Substitutions in a nanobody directed at a winged helix-turn-helix regulator

The target is a winged helix-turn-helix transcriptional regulator from Nitrosomonas sp.

Target sequence: MPERTEKEIYQIIWLIRRLFRAFAQKSAENLETFGISVADRAVMEFLYPEKKLSVPEIAKQYHVSRQHVQATVNSLLNQELVLSLENPRHKRSPHIMLNENGRMLFESVLRKDEETIKVLFSHLEKNDVHITLKTLQSLLAKLN

Starting nanobody (VHH), numbered sequentially along the chain: EVQLVESGGGLVQAGGSLRLSCVASGITSGIEFAAWYRQPPGNERDWVATIRLRFIKIADSVKGRFTVSRDNAKNTLYLQMNSLEPEDTATYYCWDFVREIWGQGTLVTVSS

The predicted pose of the binder on its target:
């Protein structure tokens, strides 16, 4: 049955792609009521709760262009959700961190996420969730 | 204890206007992170508008007709509703999403 297992592996990969898009769409719908974008949320997550990171550091961790991160940070600055702090080691690359309002907003987003997750996963057995997590972690470790 | 109380609802003719108020009690810092929702009879609550700090976002379905403002000295949010249509009939709620507190709602009925 190795050929059947390979077909199931291809199905898993296809489902991961579809689930990623479905989760992204659901996240965008939830975020609309908070008035932030998916990109905004992603950058805020790297900064939460009290991390100080430069734009290049965020871009490296997020695996997106520095230009994309800079545009998102500029949006967050305009929304008064982050602070730009002098970076004593690199004065041309300031540190970014959440301000108090940004932290409070992101915590509200996390609570909404938790509600959504409970609804989406409420029908699943705990052992199935555990096995799925271990399998995905194992696959991710192979790809890093 | 923090409470939100909506007011200003009532019966209005189509094409008319209403201004709803949401007054916060039990706080000293005002309502900084809030939203307006509405629940039409027999339906789920729909998002209408968000106001946080100086940032405002209005749902597409009411954009151009509804506006949101805040008076922090009075701890009050406002929803200005213009050009009302029968489909705007709903119970309107304010929600402080940082404190996770809903108001009790105020009924708006728009007659044809």

All structures and changes in binding are computational predictions, unconfirmed by measurement.

1. Arg54Tyr and Phe55Tyr alter CDR2 of the starting binder, where Arg54 forms a salt bridge with target Glu80 and Phe55 rests against target Gly35 and Gln79. With these substitutions, the binder is predicted to bind less tightly, so the starting design remains the current lead. The mutant cannot be placed reliably on the target. Two large, hydroxyl-bearing rings may fit poorly against these target loops.

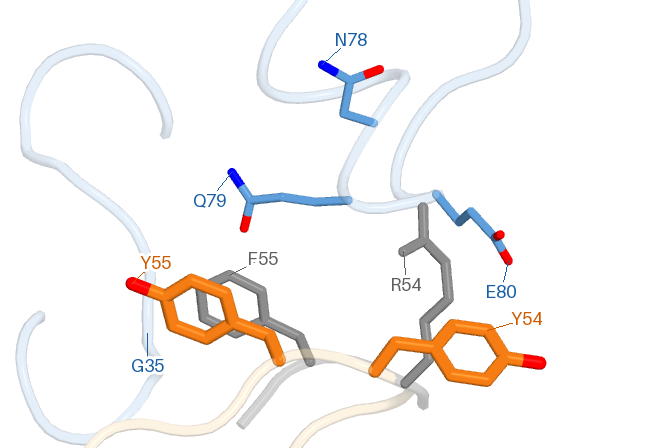
Binder substitutions Arg54Tyr and Phe55Tyr near target Gly35, Asn78, Gln79 and Glu80, with old side chains gray, new ones orange and target residues blue. Each close-up shows one of several predicted models, with close polar atoms joined by dashes; a bond that most other predictions lack is treated as absent in the text.

2. Arg52Tyr and Lys57Tyr also fall in CDR2. Binder Arg52 hydrogen-bonds to target Gln79 and the backbone of Phe34 and Gly35, and lies against Leu105; binder Lys57 only grazes target Glu32 and Gly35. Versus the current lead, this mutant is expected to be the weaker binder, and it is dropped. Its contacts are uncertain, but a rigid ring at position 52 may crowd the backbone that the flexible arginine reaches.

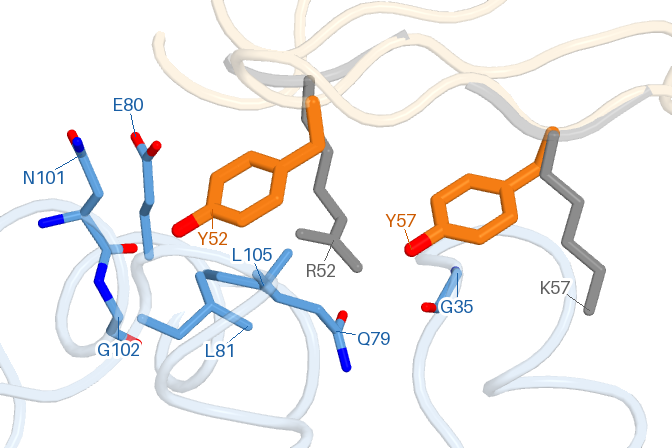
Arg52Tyr and Lys57Tyr, overlaid on the earlier design's pose, with target residues including Gly35, Gln79 and Leu105.

3. Arg52Leu and Lys57Asn replace the same hydrogen-bonding arginine and peripheral lysine with shorter residues. Predicted affinity is compromised, and neither is kept. No dependable pose emerges. Leucine may cover polar groups on the target without offering them a hydrogen bond, although its effect cannot be separated from that of Lys57Asn.

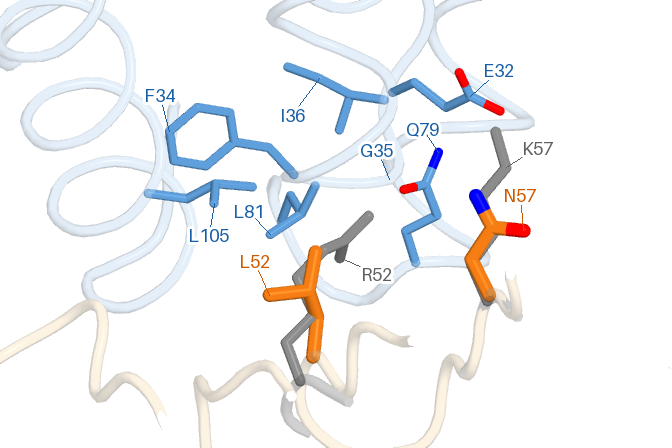
Arg52Leu and Lys57Asn, overlaid on the earlier design's pose, near target Glu32, Phe34, Gly35 and Gln79.

4. Phe55Thr and Lys57Asn, both beside target Gly35, are combined with Phe97Met in CDR3. Binder Phe97 sits against target Phe34 and Leu105, and its backbone hydrogen-bonds to target Ser108. The mutant is computed to perform worse than the current lead and is set aside. Its binding geometry is unresolved, but removing both phenyl rings plausibly costs hydrophobic packing.

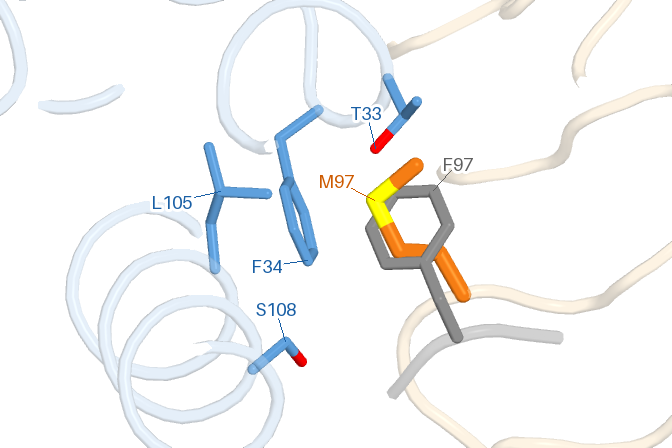
Phe97Met with target Thr33, Phe34, Leu105 and Ser108.

5. Arg52Met removes the polar group that meets the target backbone, while Glu100Leu in CDR3 replaces a residue that lies along target Arg111 and forms a salt bridge with it. The interface is predicted to bind worse, leaving the current lead in place. The model offers no trustworthy contacts. Like leucine, methionine at position 52 may put nonpolar bulk in a polar spot.

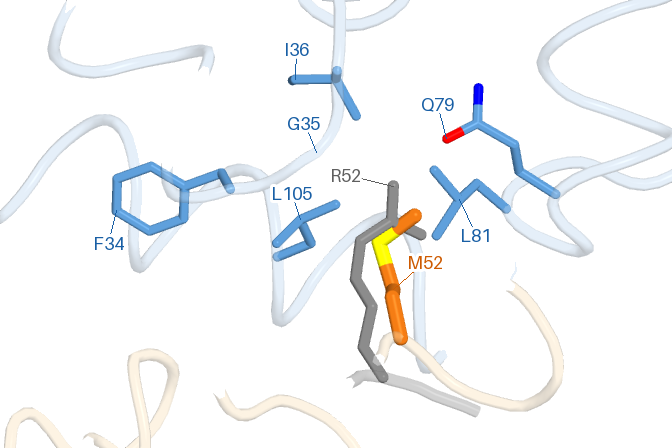
Arg52Met with target Phe34, Gly35, Gln79 and Leu105.

6. Glu32Leu changes a binder CDR1 residue with no consistent target contact, and Glu100Asn neutralizes the partner of target Arg111. Swapped into the current lead, the pair boosts predicted binding, and both are carried forward. Neither new residue touches the target steadily, but binder Trp95 now meets target Thr33, and the backbone of binder Phe97 gains a hydrogen bond to target Arg111. The salt bridge thus seems dispensable, and the benefit may come indirectly from how the loops settle.

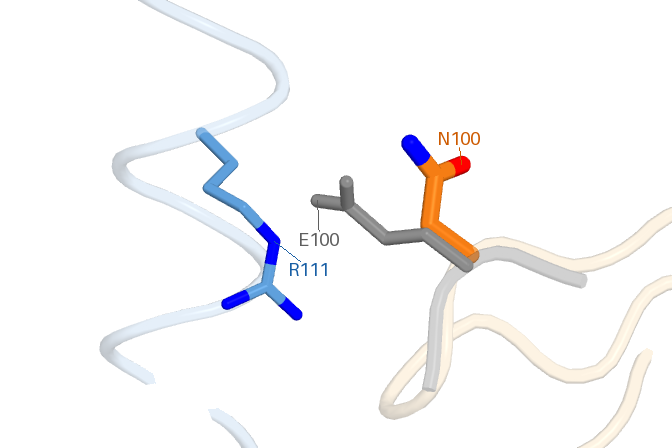
Glu100Asn with target Arg111.

7. Phe33Ile replaces a CDR1 ring that rests on target Asn101 and Met104, and Phe55His replaces the ring beside target Gly35 and Gln79. With these substitutions, the binder is predicted to bind far less tightly, and both are discarded. No reliable arrangement is found. Branched isoleucine may fit the target helix poorly, or histidine may be too polar for position 55.

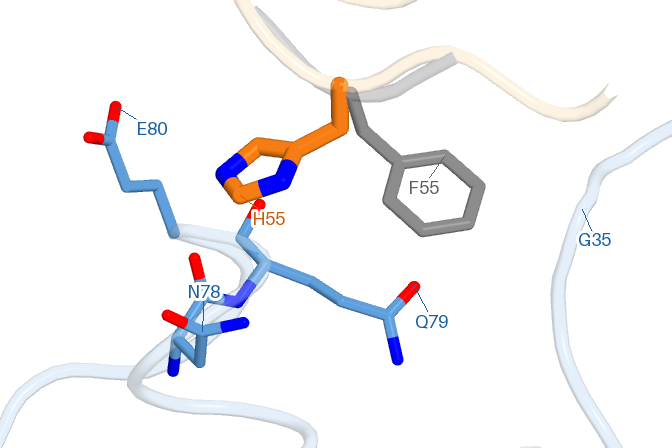
Phe55His with target Gly35, Asn78, Gln79 and Glu80.

8. Phe55Thr and Phe97Met return with binder Lys57 intact, removing the rings that contact target Gly35 and Gln79, and Phe34 and Leu105, respectively. Versus the current lead, the mutant is modelled as the weaker binder and is not retained. Binder Thr55 only brushes its neighbours. Binder Met97 keeps target Phe34 and the backbone hydrogen bonds to Ser108 and Arg111, but loses Leu105, and binder Val98 loses a backbone hydrogen bond to target Arg111. New packing by binder Phe33 on target Leu105 and binder Trp95 on target Phe34 apparently fails to compensate.

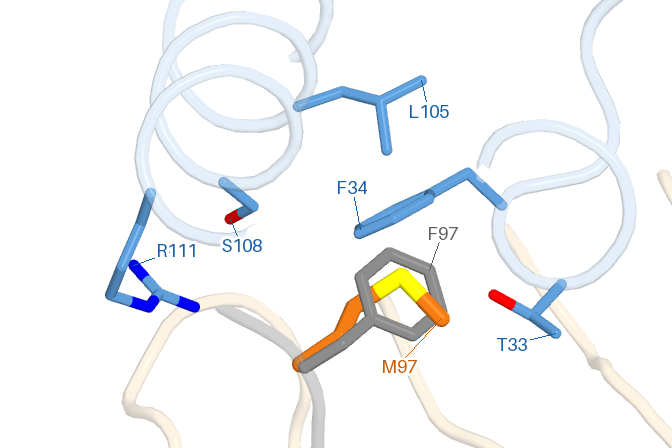
Phe97Met with target Phe34, Leu105, Ser108 and Arg111.

9. Thr50Asn, Leu53Pro and Lys57Thr span CDR2. Binder Thr50 hydrogen-bonds to the backbone of target Thr33, Leu53 contacts target Asn101, and Lys57 skims target Gly35. Predicted affinity is severely compromised, and the current lead stands. With no credible pose, the cause is open. One possibility is that asparagine cannot reproduce the short-reach hydrogen bond of the threonine hydroxyl.

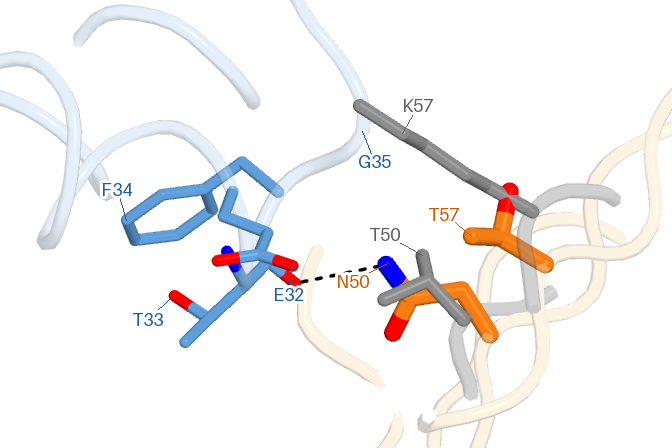
Thr50Asn and Lys57Thr with target Glu32, Thr33, Phe34 and Gly35.

10. Leu53Pro is now paired with Phe55Val, shrinking the binder residues that meet target Asn101, Gly35 and Gln79. The mutant is computed to perform better than the current lead and replaces it. Pro53 lightly touches target Gln79 and Glu80, and Val55 grazes target Gly35 and Gln79. Binder Arg54 gains packing against target Gln79, while binder Tyr37 and Trp95 lose their contacts with target Thr33. These contacts do not explain the gain. Proline may steady the loop, with valine keeping position 55 nonpolar.

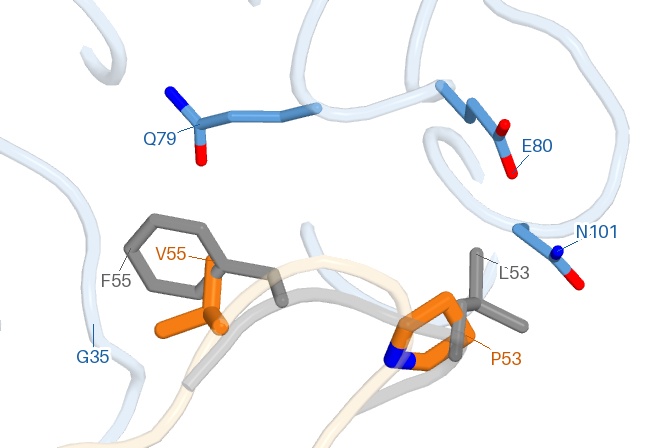
Leu53Pro and Phe55Val with target Gly35, Gln79, Glu80 and Asn101.

11. Pro53Ser and Arg54Asp replace the binder residues facing target Gln79 and Glu80, including the arginine that forms the salt bridge. The interface is predicted to bind far worse, and the mutant is rejected. Ser53 retains only a slight contact with target Gln79, and Asp54 has no stable partner. Repulsion between the aspartate and target Glu80 is a likely cause, perhaps compounded by a looser loop.

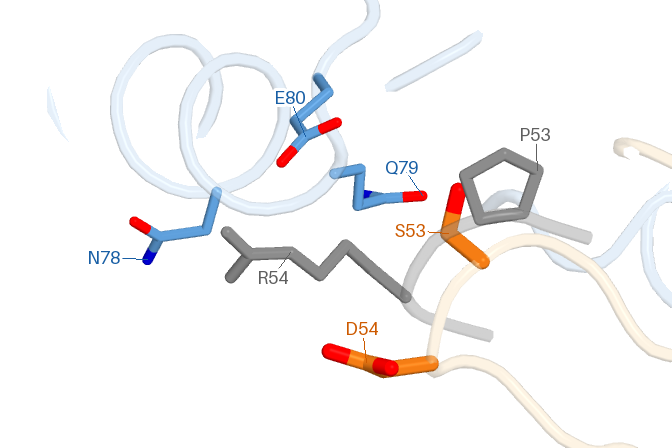
Pro53Ser and Arg54Asp with target Asn78, Gln79 and Glu80.

12. Arg52His and Arg54Lys exchange the arginines that engage the target backbone and Glu80, while Val98Ile enlarges a CDR3 residue resting on target Met104. Together they leave predicted binding essentially unchanged and are not adopted. His52 preserves the hydrogen bonds to the backbone of target Phe34 and Gly35, Lys54 shifts to target Asn78, and Ile98 additionally reaches target Asn101 and Leu105. Added packing here and elsewhere may offset the loss of the salt bridge and of the hydrogen bond between binder Phe97 and target Arg111.

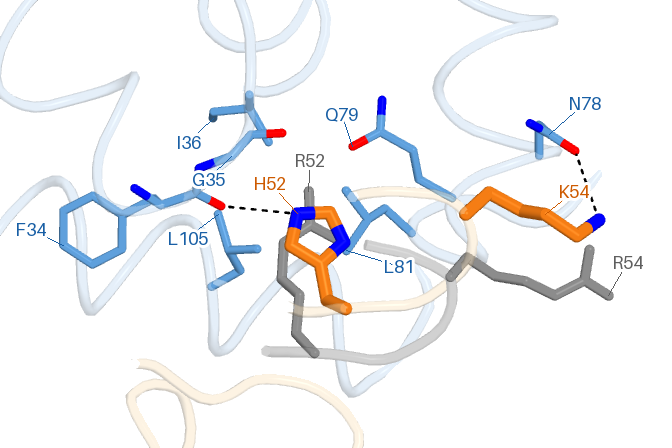
Arg52His and Arg54Lys with target Phe34, Gly35, Asn78 and Gln79.

13. Arg52Pro accompanies Arg54Lys, again replacing the binder's links to target Phe34, Gly35, Gln79 and Glu80. With this pair, the binder is expected to bind far less tightly, and the current lead is kept. Its position on the target is undetermined. Since Lys54 is tolerated in mutant 12, suspicion falls on Pro52, which may distort CDR2 when placed directly before binder Pro53.

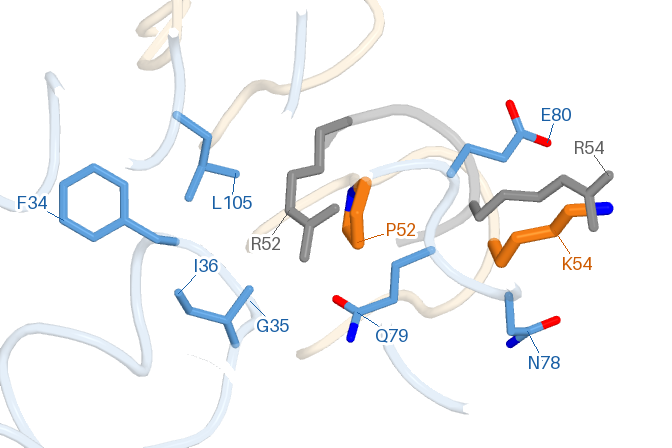
Arg52Pro and Arg54Lys with target Phe34, Gly35, Asn78, Gln79 and Glu80.

14. Phe33Asn removes the ring touching target Asn101, and Arg54His replaces the side chain lying along target Gln79 and Glu80. Versus the current lead, this mutant is predicted to be about as good a binder, and it is not carried forward. Asn33 makes only glancing contact with target Asn101, and His54 settles against target Asn78. Binder Val55 and Trp95 gain packing on target Gly35 and Phe34, respectively, which may help to balance the losses.

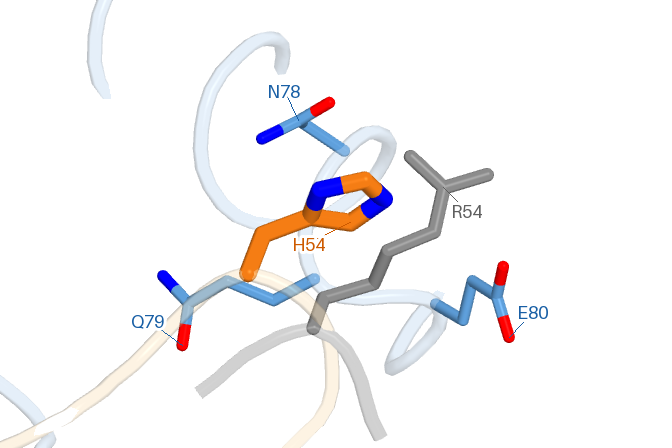
Arg54His with target Asn78, Gln79 and Glu80.

15. Thr28Gly changes a CDR1 residue with no steady target contact, Arg52Gly deletes the side chain bonded to target Phe34, Gly35 and Gln79, and Arg54Asn removes the partner of target Glu80. Predicted affinity is improved, and this mutant becomes the current lead. Neither glycine makes a lasting contact, but Asn54 nestles against target Asn78 and hydrogen-bonds to both its backbone and side chain. Binder Phe33, Thr50 and Pro53 gain packing on target Leu81, Phe34 and Gln79, respectively, although binder Phe97 loses its hydrogen bond to target Arg111. Removing bulk at position 52 may let CDR2 sit closer, but no single substitution can be credited.

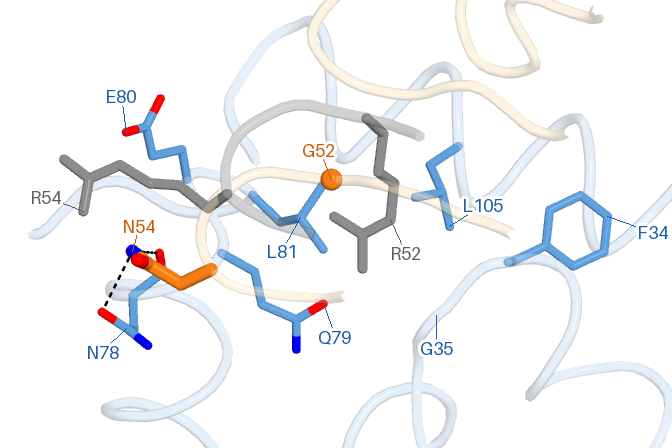
Arg52Gly and Arg54Asn with target Phe34, Gly35, Asn78, Gln79 and Glu80.

16. Phe33Asp, Pro53Ser and Val98Thr place a polar residue in each CDR. Binder Phe33 contacts target Leu81, Asn101 and Leu105; Pro53 contacts target Gln79 and Glu80; and Val98 contacts target Met104 and Leu105. The mutant is computed to perform far worse than the current lead and is dropped. Although no secure pose is available, a carboxylate beside the target leucines is probably costly to bury, and the hydroxyls may further weaken nonpolar packing.

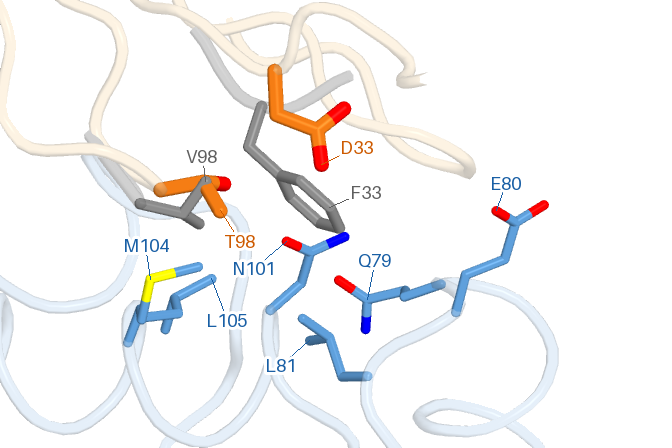
Phe33Asp and Val98Thr, overlaid on the earlier design's pose, near target Leu81, Asn101, Met104 and Leu105.

The best design overall is mutant 15, which carries Thr28Gly, Glu32Leu, Arg52Gly, Leu53Pro, Arg54Asn, Phe55Val and Glu100Asn. It is predicted to bind far better than the starting design, with moderate confidence in the modelled interface.

Final sequence: EVQLVESGGGLVQAGGSLRLSCVASGIGSGILFAAWYRQPPGNERDWVATIGPNVIKIADSVKGRFTVSRDNAKNTLYLQMNSLEPEDTATYYCWDFVRNIWGQGTLVTVSS

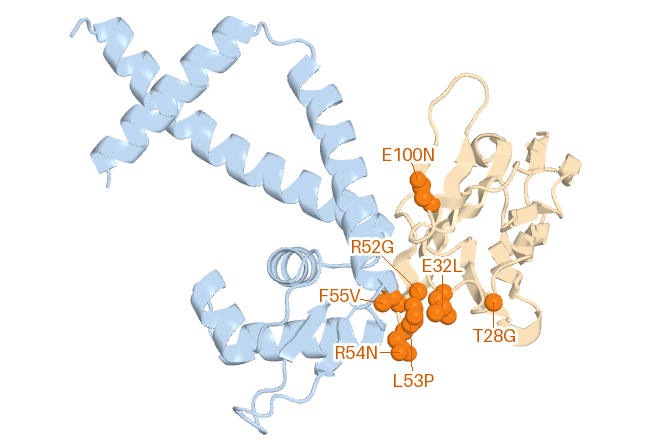
The whole final complex, with the target pale blue, the binder pale orange and side chains that differ from the start as orange spheres.

The predictions favor a binder that covers the hydrophobic patch of target Phe34, Leu81, Met104 and Leu105 with nonpolar side chains, here Phe33, Trp95, Phe97 and Val98. Mutants with asparagine at binder position 33 or isoleucine at 98 hold their ground, whereas those with aspartate or isoleucine at 33, methionine at 97 or threonine at 98 do not. Alongside the patch, binder Trp47 in the framework rests on target Glu32 and Thr33, binder Thr50 hydrogen-bonds to the backbone of target Thr33, and binder Lys57 contacts target Glu32. Every mutant that alters Thr50 or Lys57 is predicted to be weaker.

Against the target loop and helix end around Asn78 to Glu80, the predictions favor a compact CDR2: glycine at 52, proline at 53, a neutral hydrogen-bonding asparagine at 54 and a small nonpolar valine at 55. They disfavor proline or large hydrophobic residues at 52, serine at 53, aspartate or tyrosine at 54, and polar groups at 55. Because substitutions always occur in combination, these preferences remain inferences. Neither starting salt bridge, to target Glu80 or Arg111, appears necessary, and predicted binding seems to depend more on close fit and well-placed hydrogen bonds than on charge pairing.